# Antibody variants against an XRE family regulator

The target is an XRE family transcriptional regulator from Anoxybacillus.

Target sequence: MKGVVNVNDIKAIISERIKQRLKQLNLKQKDLVEQTGQSKSTINKIVNGTVTPRVDLLIPISRVLDVSIDWLVANEKEVEHGGKMEEEIINMLRQVDEKKKVRIYFIILYILVLLNDKKK

Starting antibody Fv, numbered sequentially along each chain: VH: EVQLVQSGAEVKKPGESLKISCKGSGYTFTDTAIGWVRQMPGKGLEWMGIIYPRVSTTRYSPSFQGQVTISADKSITTAYLQWSSLKASDTAMYYCARYNPPSGIQAFDLWGQGTLVTVSS VL: DIVMTQTPLSSPVTLGQPASISCRSSQSLLDDEGYTYLSWLQQRPGQPPRLLIYEVSNRFSGVPDRFSGSGAGTDFTLKISRVEAEDVGVYYCMQSDYEPPTFGGGTKVEIK

This is the structural model for those sequences.
Amino acid sequence: MKGVVNVNDIKAIISERIKQRLKQLNLKQKDLVEQTGQSKSTINKIVNGTVTPRVDLLIPISRVLDVSIDWLVANEKEVEHGGKMEEEIINMLRQVDEKKKVRIYFIILYILVLLNDKKK
Amino acid sequence: EVQLVQSGAEVKKPGESLKISCKGSGYTFTDTAIGWVRQMPGKGLEWMGIIYPRVSTTRYSPSFQGQVTISADKSITTAYLQWSSLKASDTAMYYCARYNPPSGIQAFDLWGQGTLVTVSS
Amino acid sequence: DIVMTQTPLSSPVTLGQPASISCRSSQSLLDDEGYTYLSWLQQRPGQPPRLLIYEVSNRFSGVPDRFSGSGAGTDFTLKISRVEAEDVGVYYCMQSDYEPPTFGGGTKVEIK
Repeated sequence: MKGVVNVNDIKAIISERIKQRLKQLNLKQKDLVEQTGQSKSTINKIVNGTVTPRVDLLIPISRVLDVSIDWLVANEKEVEHGGKMEEEIINMLRQVDEKKKVRIYFIILYILVLLNDKKK
Repeated sequence: EVQLVQSGAEVKKPGESLKISCKGSGYTFTDTAIGWVRQMPGKGLEWMGIIYPRVSTTRYSPSFQGQVTISADKSITTAYLQWSSLKASDTAMYYCARYNPPSGIQAFDLWGQGTLVTVSS
Repeated sequence: DIVMTQTPLSSPVTLGQPASISCRSSQSLLDDEGYTYLSWLQQRPGQPPRLLIYEVSNRFSGVPDRFSGSGAGTDFTLKISRVEAEDVGVYYCMQSDYEPPTFGGGTKVEIK
């Protein structure tokens, strides 16, 4: 019964990271509402972990909180500067606009979550 | 020194454009927001709107939506209030004020000296 | 919009005596997160406003302890325990719990 990492864990992780960062910055949910321009209901649901935010909502949230998308989704491992393939992937991403980078990032993250579920 | 310094007084005619400035110094401009407040002669304070420079989000009071433009230039830590066509009823004192949530203060904790705008034929 | 109503409109006070200014909101300022962002500003003659009190009762840095704020819900009070000559001016309450932020109409404090 070792589980597939549940996609619903992502919304809880994001919720906890947003709450943590709001506390660190001494900001409230209202500050997030005002600065992102999103509805109060939308921000409340994301902050309380009842919905998984769309990628296009994470961008403004990450900017207000002054953190990376990577940090918000708990991908905190620093990649050691490593092999040629990793450098090539980084260079390919630099050619892509910021909105597409966020989409690519989530796709990669989701794939990694699926691979870890197998725990081979 | 932590301060907001506004551009000087303006005398204008109806129909003219105007852009006044508010320069913040002595603090991290992008951690805070700049609000604009109107005070008509002998009257109280009216919130016009606010800009969050880090994210370039601007919000307006319903009374001022479409009447003015609020903007900022982060590179010179300056916010602006702008009219495309002034009216005589725009004659007032205009203040910029810092809104500083990260300090734990959900209020305007720093005020510029004001810019008097006089619009008359 | 939340209407902030201040009373009195004018408060002539003898030097050294207390002054009390009332601010009433058209709806509760206890927001969804449990905070009340009610502030008080002072505008001396010919000067810009300055912050006195934030979050109902917290004195801003450099504000003398003769200024105190209190209240909850819809009713808020600014008190000056012993009015000094430098306290002459107009006092405004302001709410920032709900957009748009709104000010009271002001209370003029003057020495009689």

All structures and binding effects here are model predictions, so experiments might show something different.

## The light chain around target K30

Problem: Light D97 only grazes target K30. What follows from D to P at position 97?

Solution: The candidate is predicted to bind far more weakly, so the starting design stays. No reliable pose emerges, but proline may distort the loop beside light S96, whose backbone hydrogen-bonds to target K30.

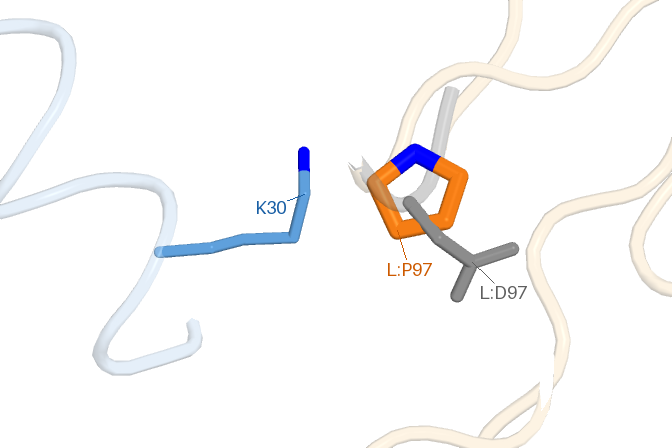
Light D to P at position 97, overlaid on the earlier pose near target K30, with the old side chain gray, the new one orange and target residues blue. Dashes in these pictures mark polar contacts in a single prediction; only those that persist from model to model count as bonds in the text.

Problem: Light Y37 rests against target K30. How does Y to G at position 37 fare?

Solution: Weaker binding is predicted, and the mutation is dropped. The new contacts are uncertain, though glycine probably leaves the lysine's long side chain without the ring's support.

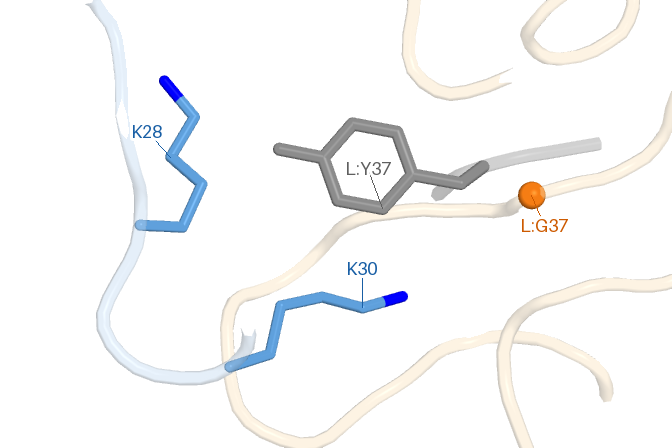
Light Y to G at position 37, with target K28 and K30.

## The heavy-chain loops

Problem: Heavy P101 lies against target L27 and D31. What does P to D at position 101 do?

Solution: This candidate is predicted to bind much more weakly and is set aside. It cannot be placed with confidence, but a carboxylate would plausibly suit neither the nonpolar leucine nor the target's aspartate.

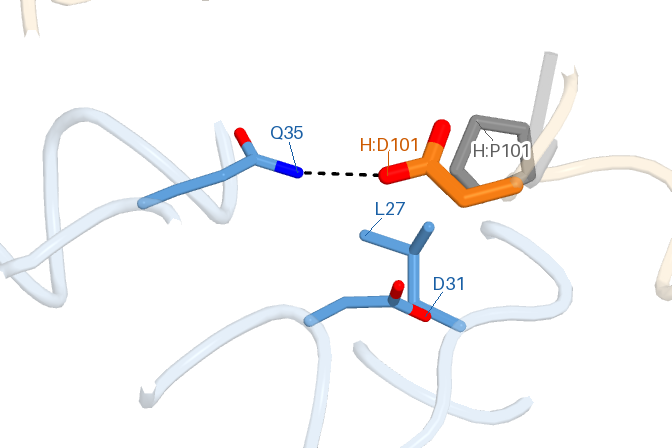
Heavy P to D at position 101, with target L27, D31 and Q35.

Problem: Heavy R54 hydrogen-bonds to the backbone of target V64. What about R to N at position 54?

Solution: Predicted binding is far weaker, so arginine stays. No dependable structure results; asparagine may be too short to reach this patch, and it lacks the positive charge.

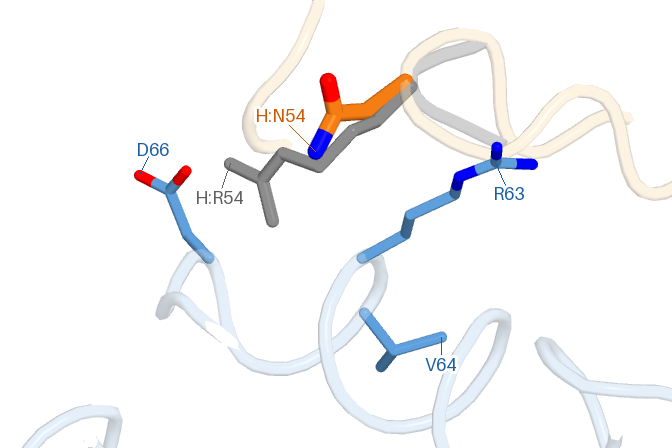
Heavy R to N at position 54, overlaid on the earlier pose with target R63, V64 and D66.

Problem: Heavy G104 brushes target N26. What is the effect of G to A at position 104?

Solution: The antibody is predicted to bind far more weakly, and glycine is kept. The faint original contact does not explain this, and the new pose is unresolved. Perhaps CDR-H3 needs a backbone shape that only glycine adopts easily.

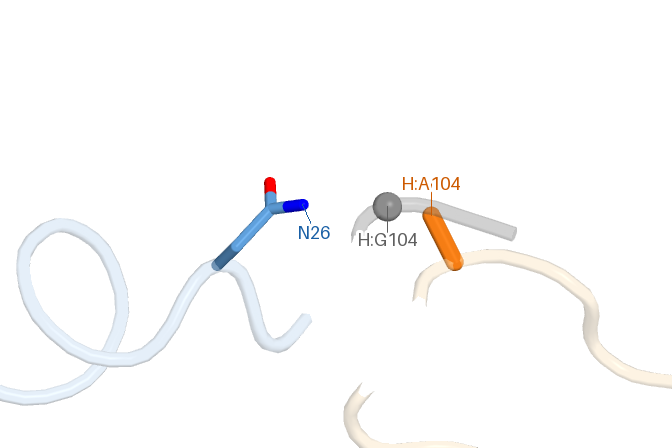
Heavy G to A at position 104, with target N26.

## Along the target helix bearing K30 and E34

Problem: Light S96 hydrogen-bonds to target K30 through its backbone. How does S to N at position 96 compare?

Solution: The candidate is predicted to bind more tightly and becomes the best design so far. Asparagine makes the same backbone bond, so the contacts offer no explanation. It may help settle the loop.

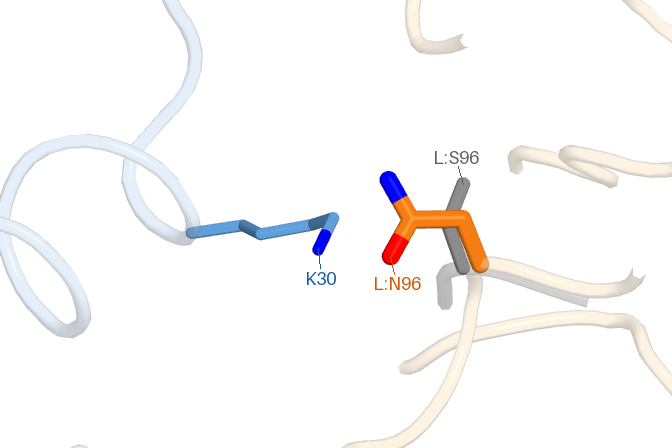
Light S to N at position 96, with target K30.

Problem: Heavy V55 nestles against target Q35, R63 and V64, while light E99 sits near the like-charged target E34. What happens with heavy V to T at position 55 plus light E to H at position 99?

Solution: The pair is predicted to weaken binding and is not kept. Heavy T55 packs against target R63 alone, and light H99 has no lasting contact. Heavy R59 loses a hydrogen bond to the target E34 backbone, and light D32 loses its salt bridge to target K40. These losses may outweigh any relief of repulsion, though neither mutation can be blamed alone.

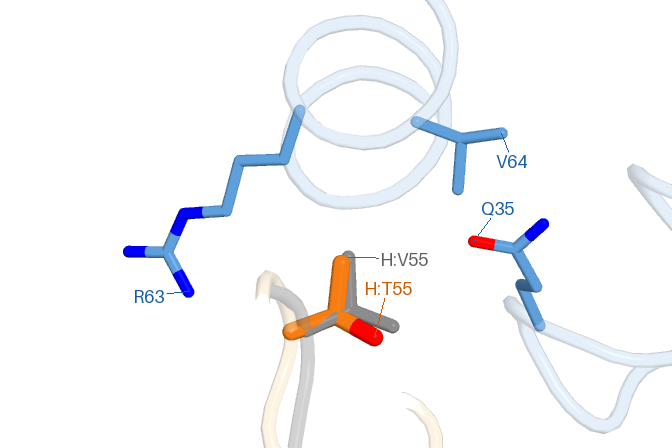
Heavy V to T at position 55, with target Q35, R63 and V64.

Problem: Heavy Y52 hydrogen-bonds to target E34 and lies against E34 and Q35. What does Y to R at position 52 bring?

Solution: Much weaker binding is predicted, so tyrosine remains. There is no trustworthy pose. Although arginine complements glutamate in charge, it probably cannot reproduce the ring's fit.

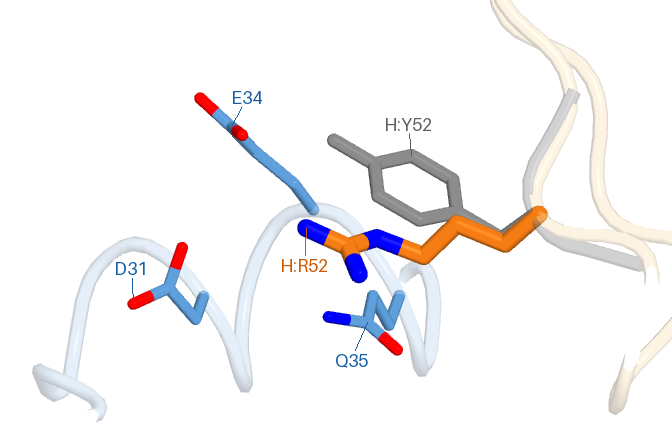
Heavy Y to R at position 52, overlaid on the earlier pose with target D31, E34 and Q35.

Problem: Light E33 touches target Q29 and hydrogen-bonds to the backbone of Q29 and K30. What follows from E to H at position 33?

Solution: The candidate is predicted to bind about as tightly, leaving the best design so far unchanged. Histidine only skims target Q29, which suggests that those hydrogen bonds add little net benefit.

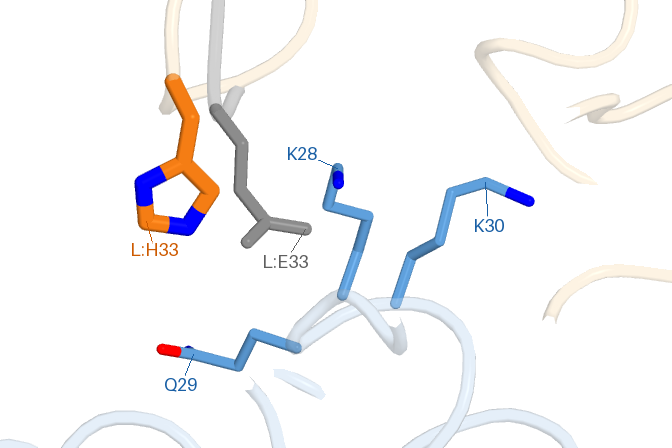
Light E to H at position 33, with target K28, Q29 and K30.

Problem: Neither heavy Y27 nor light D97 steadily contacts the target in the best design so far. What about heavy Y to A at position 27 with light D to S at position 97?

Solution: Tighter binding is predicted, and both mutations are carried forward. Neither new residue makes a steady contact, but heavy R54 gains a hydrogen bond to the target R63 backbone and packing against target V64. The effect seems indirect and cannot be assigned to either mutation.

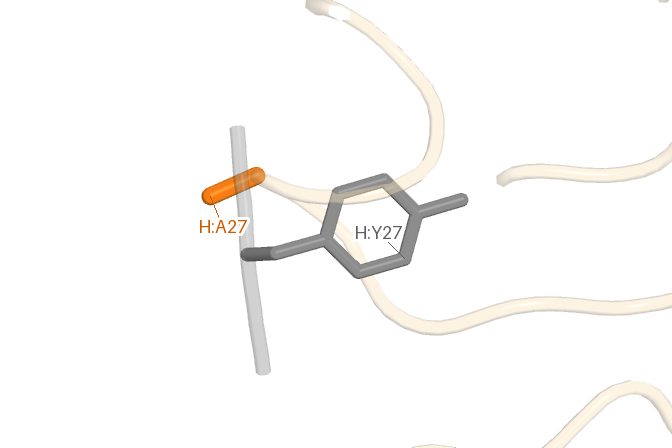
Heavy Y to A at position 27, with no target residue near enough to draw.

Problem: Heavy R59 leans on target E34, and heavy Y99 grazes target K30, D31 and E34. How do R to I at position 59 and Y to F at position 99 fare together?

Solution: This candidate is predicted to bind more weakly and is dropped. Heavy I59 still meets target E34, and heavy F99 brushes target D31 and E34. Heavy R54 loses its packing against target V64, and light E99 no longer lies near target E34. Losing polar groups beside this charged helix may be the cost.

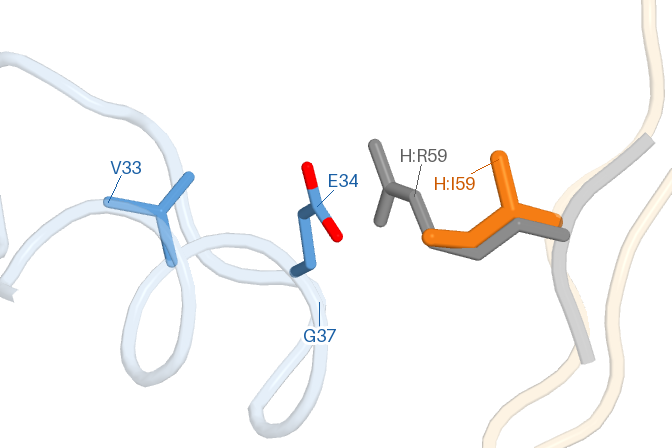
Heavy R to I at position 59, with target V33, E34 and G37.

## CDR-L1 and the heavy-chain loops

Problem: Heavy S103 lightly touches target N26, and light D32 forms a salt bridge with target K40. What results from heavy S to G at position 103 plus light D to P at position 32?

Solution: Predicted binding weakens sharply, and neither is kept. Heavy G103 grazes target L25, and the salt bridge disappears. Heavy Y99 gains a hydrogen bond to target K30, but heavy P101 loses its packing against target D31, and heavy P102 its hold on target N26 and L27. Either mutation could have reshaped its loop.

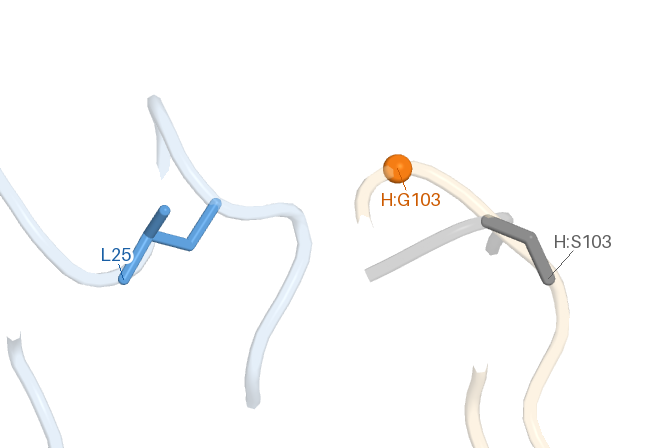
Heavy S to G at position 103 near target L25, with the old binder overlaid on the new pose.

Problem: Heavy T57 packs against target Q35 and hydrogen-bonds to its backbone, while light Y37 supports target K30. What about heavy T to V at position 57 with light Y to K at position 37?

Solution: The candidate is predicted to bind far more weakly and is discarded. Its pose is uncertain. Valine lacks threonine's hydroxyl, and lysine may repel target K30, so either could be responsible.

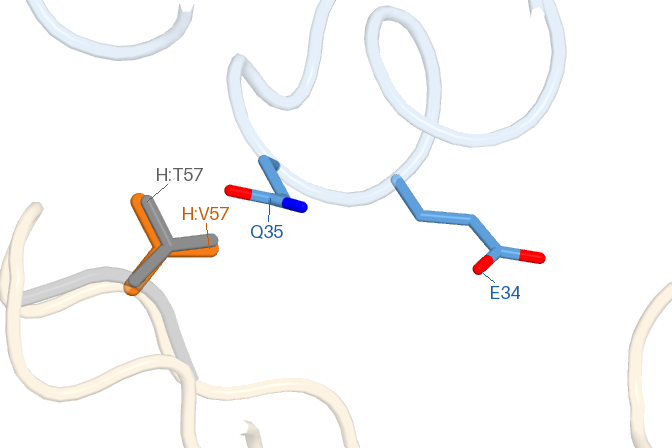
Heavy T to V at position 57, overlaid on the earlier pose with target E34 and Q35.

Problem: Heavy P101 now rests on target D31, and light Y35 on target K28. How does heavy P to L at position 101 with light Y to D at position 35 compare?

Solution: Binding is predicted to be weaker, so both are dropped. Heavy L101 packs against target L27, which heavy P102 ceases to do, and light D35 forms a salt bridge with target K28. An exposed charge pair may not repay the lost packing.

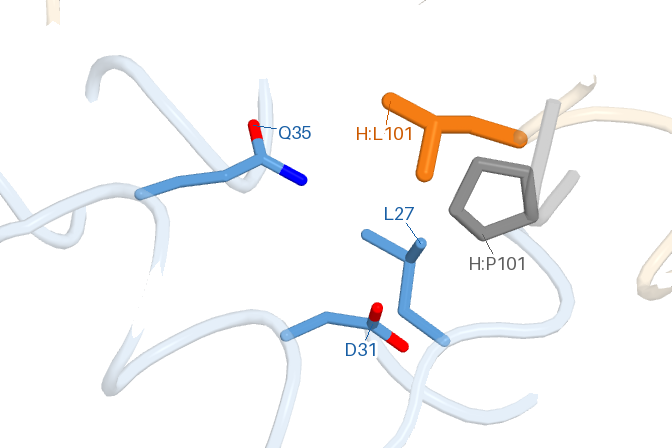
Heavy P to L at position 101 near target L27, D31 and Q35, with the old binder overlaid on the new pose.

Problem: Heavy T57 still holds target Q35, and light Y37 lies against target K30. What follows from heavy T to Y at position 57 plus light Y to E at position 37?

Solution: Far weaker binding is predicted, and the best design so far stands. No reliable pose is found. Tyrosine may crowd target Q35, and glutamate's charge may be no substitute for a ring beside target K30.

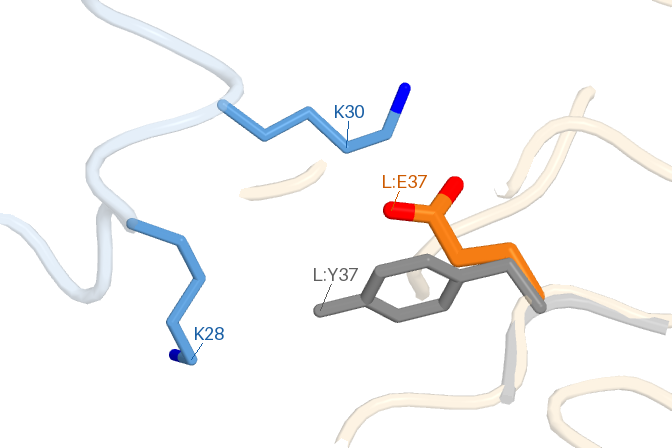
Light Y to E at position 37, overlaid on the earlier pose with target K28 and K30.

## Around CDR-H3 and CDR-L3

Problem: Heavy P102 contacts target L27, and its backbone hydrogen-bonds to target N26. What does P to R at position 102 do?

Solution: Predicted to bind more tightly, this candidate becomes the best design so far. Arginine keeps the backbone bond and lies against target L25, while heavy P101 picks up target L27. Heavy R54 trades its contacts with target R63 and V64 for a salt bridge to target D66. The gain may reflect both the longer side chain and this rearrangement.

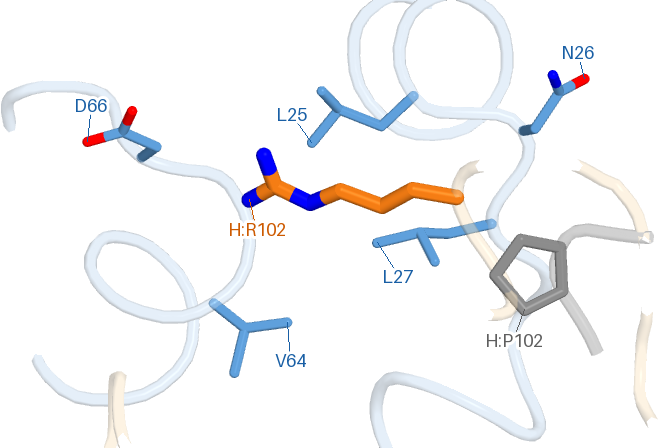
Heavy P to R at position 102, with target L25, N26, L27, V64 and D66.

Problem: Heavy A27 has no steady target contact, and light S97 grazes target K30. What happens with heavy A to Y at position 27 and light S to T at position 97?

Solution: Predicted binding is essentially unchanged, and neither is adopted. Heavy Y27 makes no steady contact, and light T97 also grazes target K30. Light E33 loses its packing against target K28 and its bond to the K30 backbone, again suggesting that its contacts matter little.

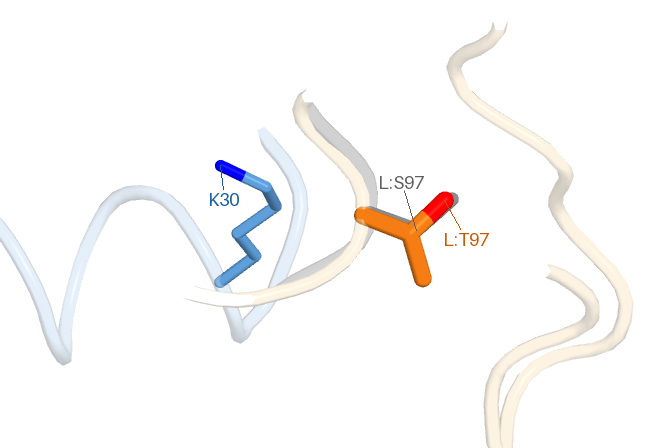
Light S to T at position 97, with target K30.

## The whole interface

The best design overall carries heavy A27 and R102 with light N96 and S97. It is predicted to bind far more tightly than the start, with moderate confidence in the modelled interface.

Final sequence: VH: EVQLVQSGAEVKKPGESLKISCKGSGATFTDTAIGWVRQMPGKGLEWMGIIYPRVSTTRYSPSFQGQVTISADKSITTAYLQWSSLKASDTAMYYCARYNPRSGIQAFDLWGQGTLVTVSS VL: DIVMTQTPLSSPVTLGQPASISCRSSQSLLDDEGYTYLSWLQQRPGQPPRLLIYEVSNRFSGVPDRFSGSGAGTDFTLKISRVEAEDVGVYYCMQNSYEPPTFGGGTKVEIK

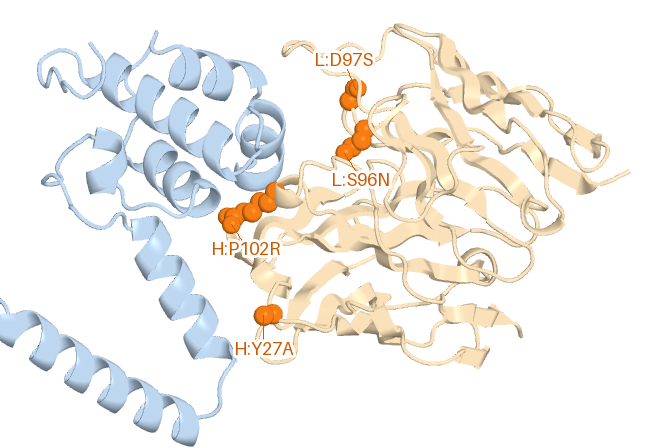
The final complex, with the target pale blue, the binder pale orange and side chains that differ from the start as orange spheres.

The predictions favor aromatic packing along the target's K30 to Q35 stretch, with heavy Y52 at target E34 and light Y37 at target K30. They also favor long, positive side chains at heavy 54, facing target D66, and heavy 102, against target L25. Heavy P101, heavy G104 and light N96 are preferred, possibly for loop shape. Evidence for keeping nonpolar heavy V55, polar heavy T57, acidic light D32 and aromatic light Y35 comes only from paired mutations.

The predictions disfavor proline at light 97, aspartate at heavy 101, and trading an interface tyrosine for a charged residue, even one that complements the target.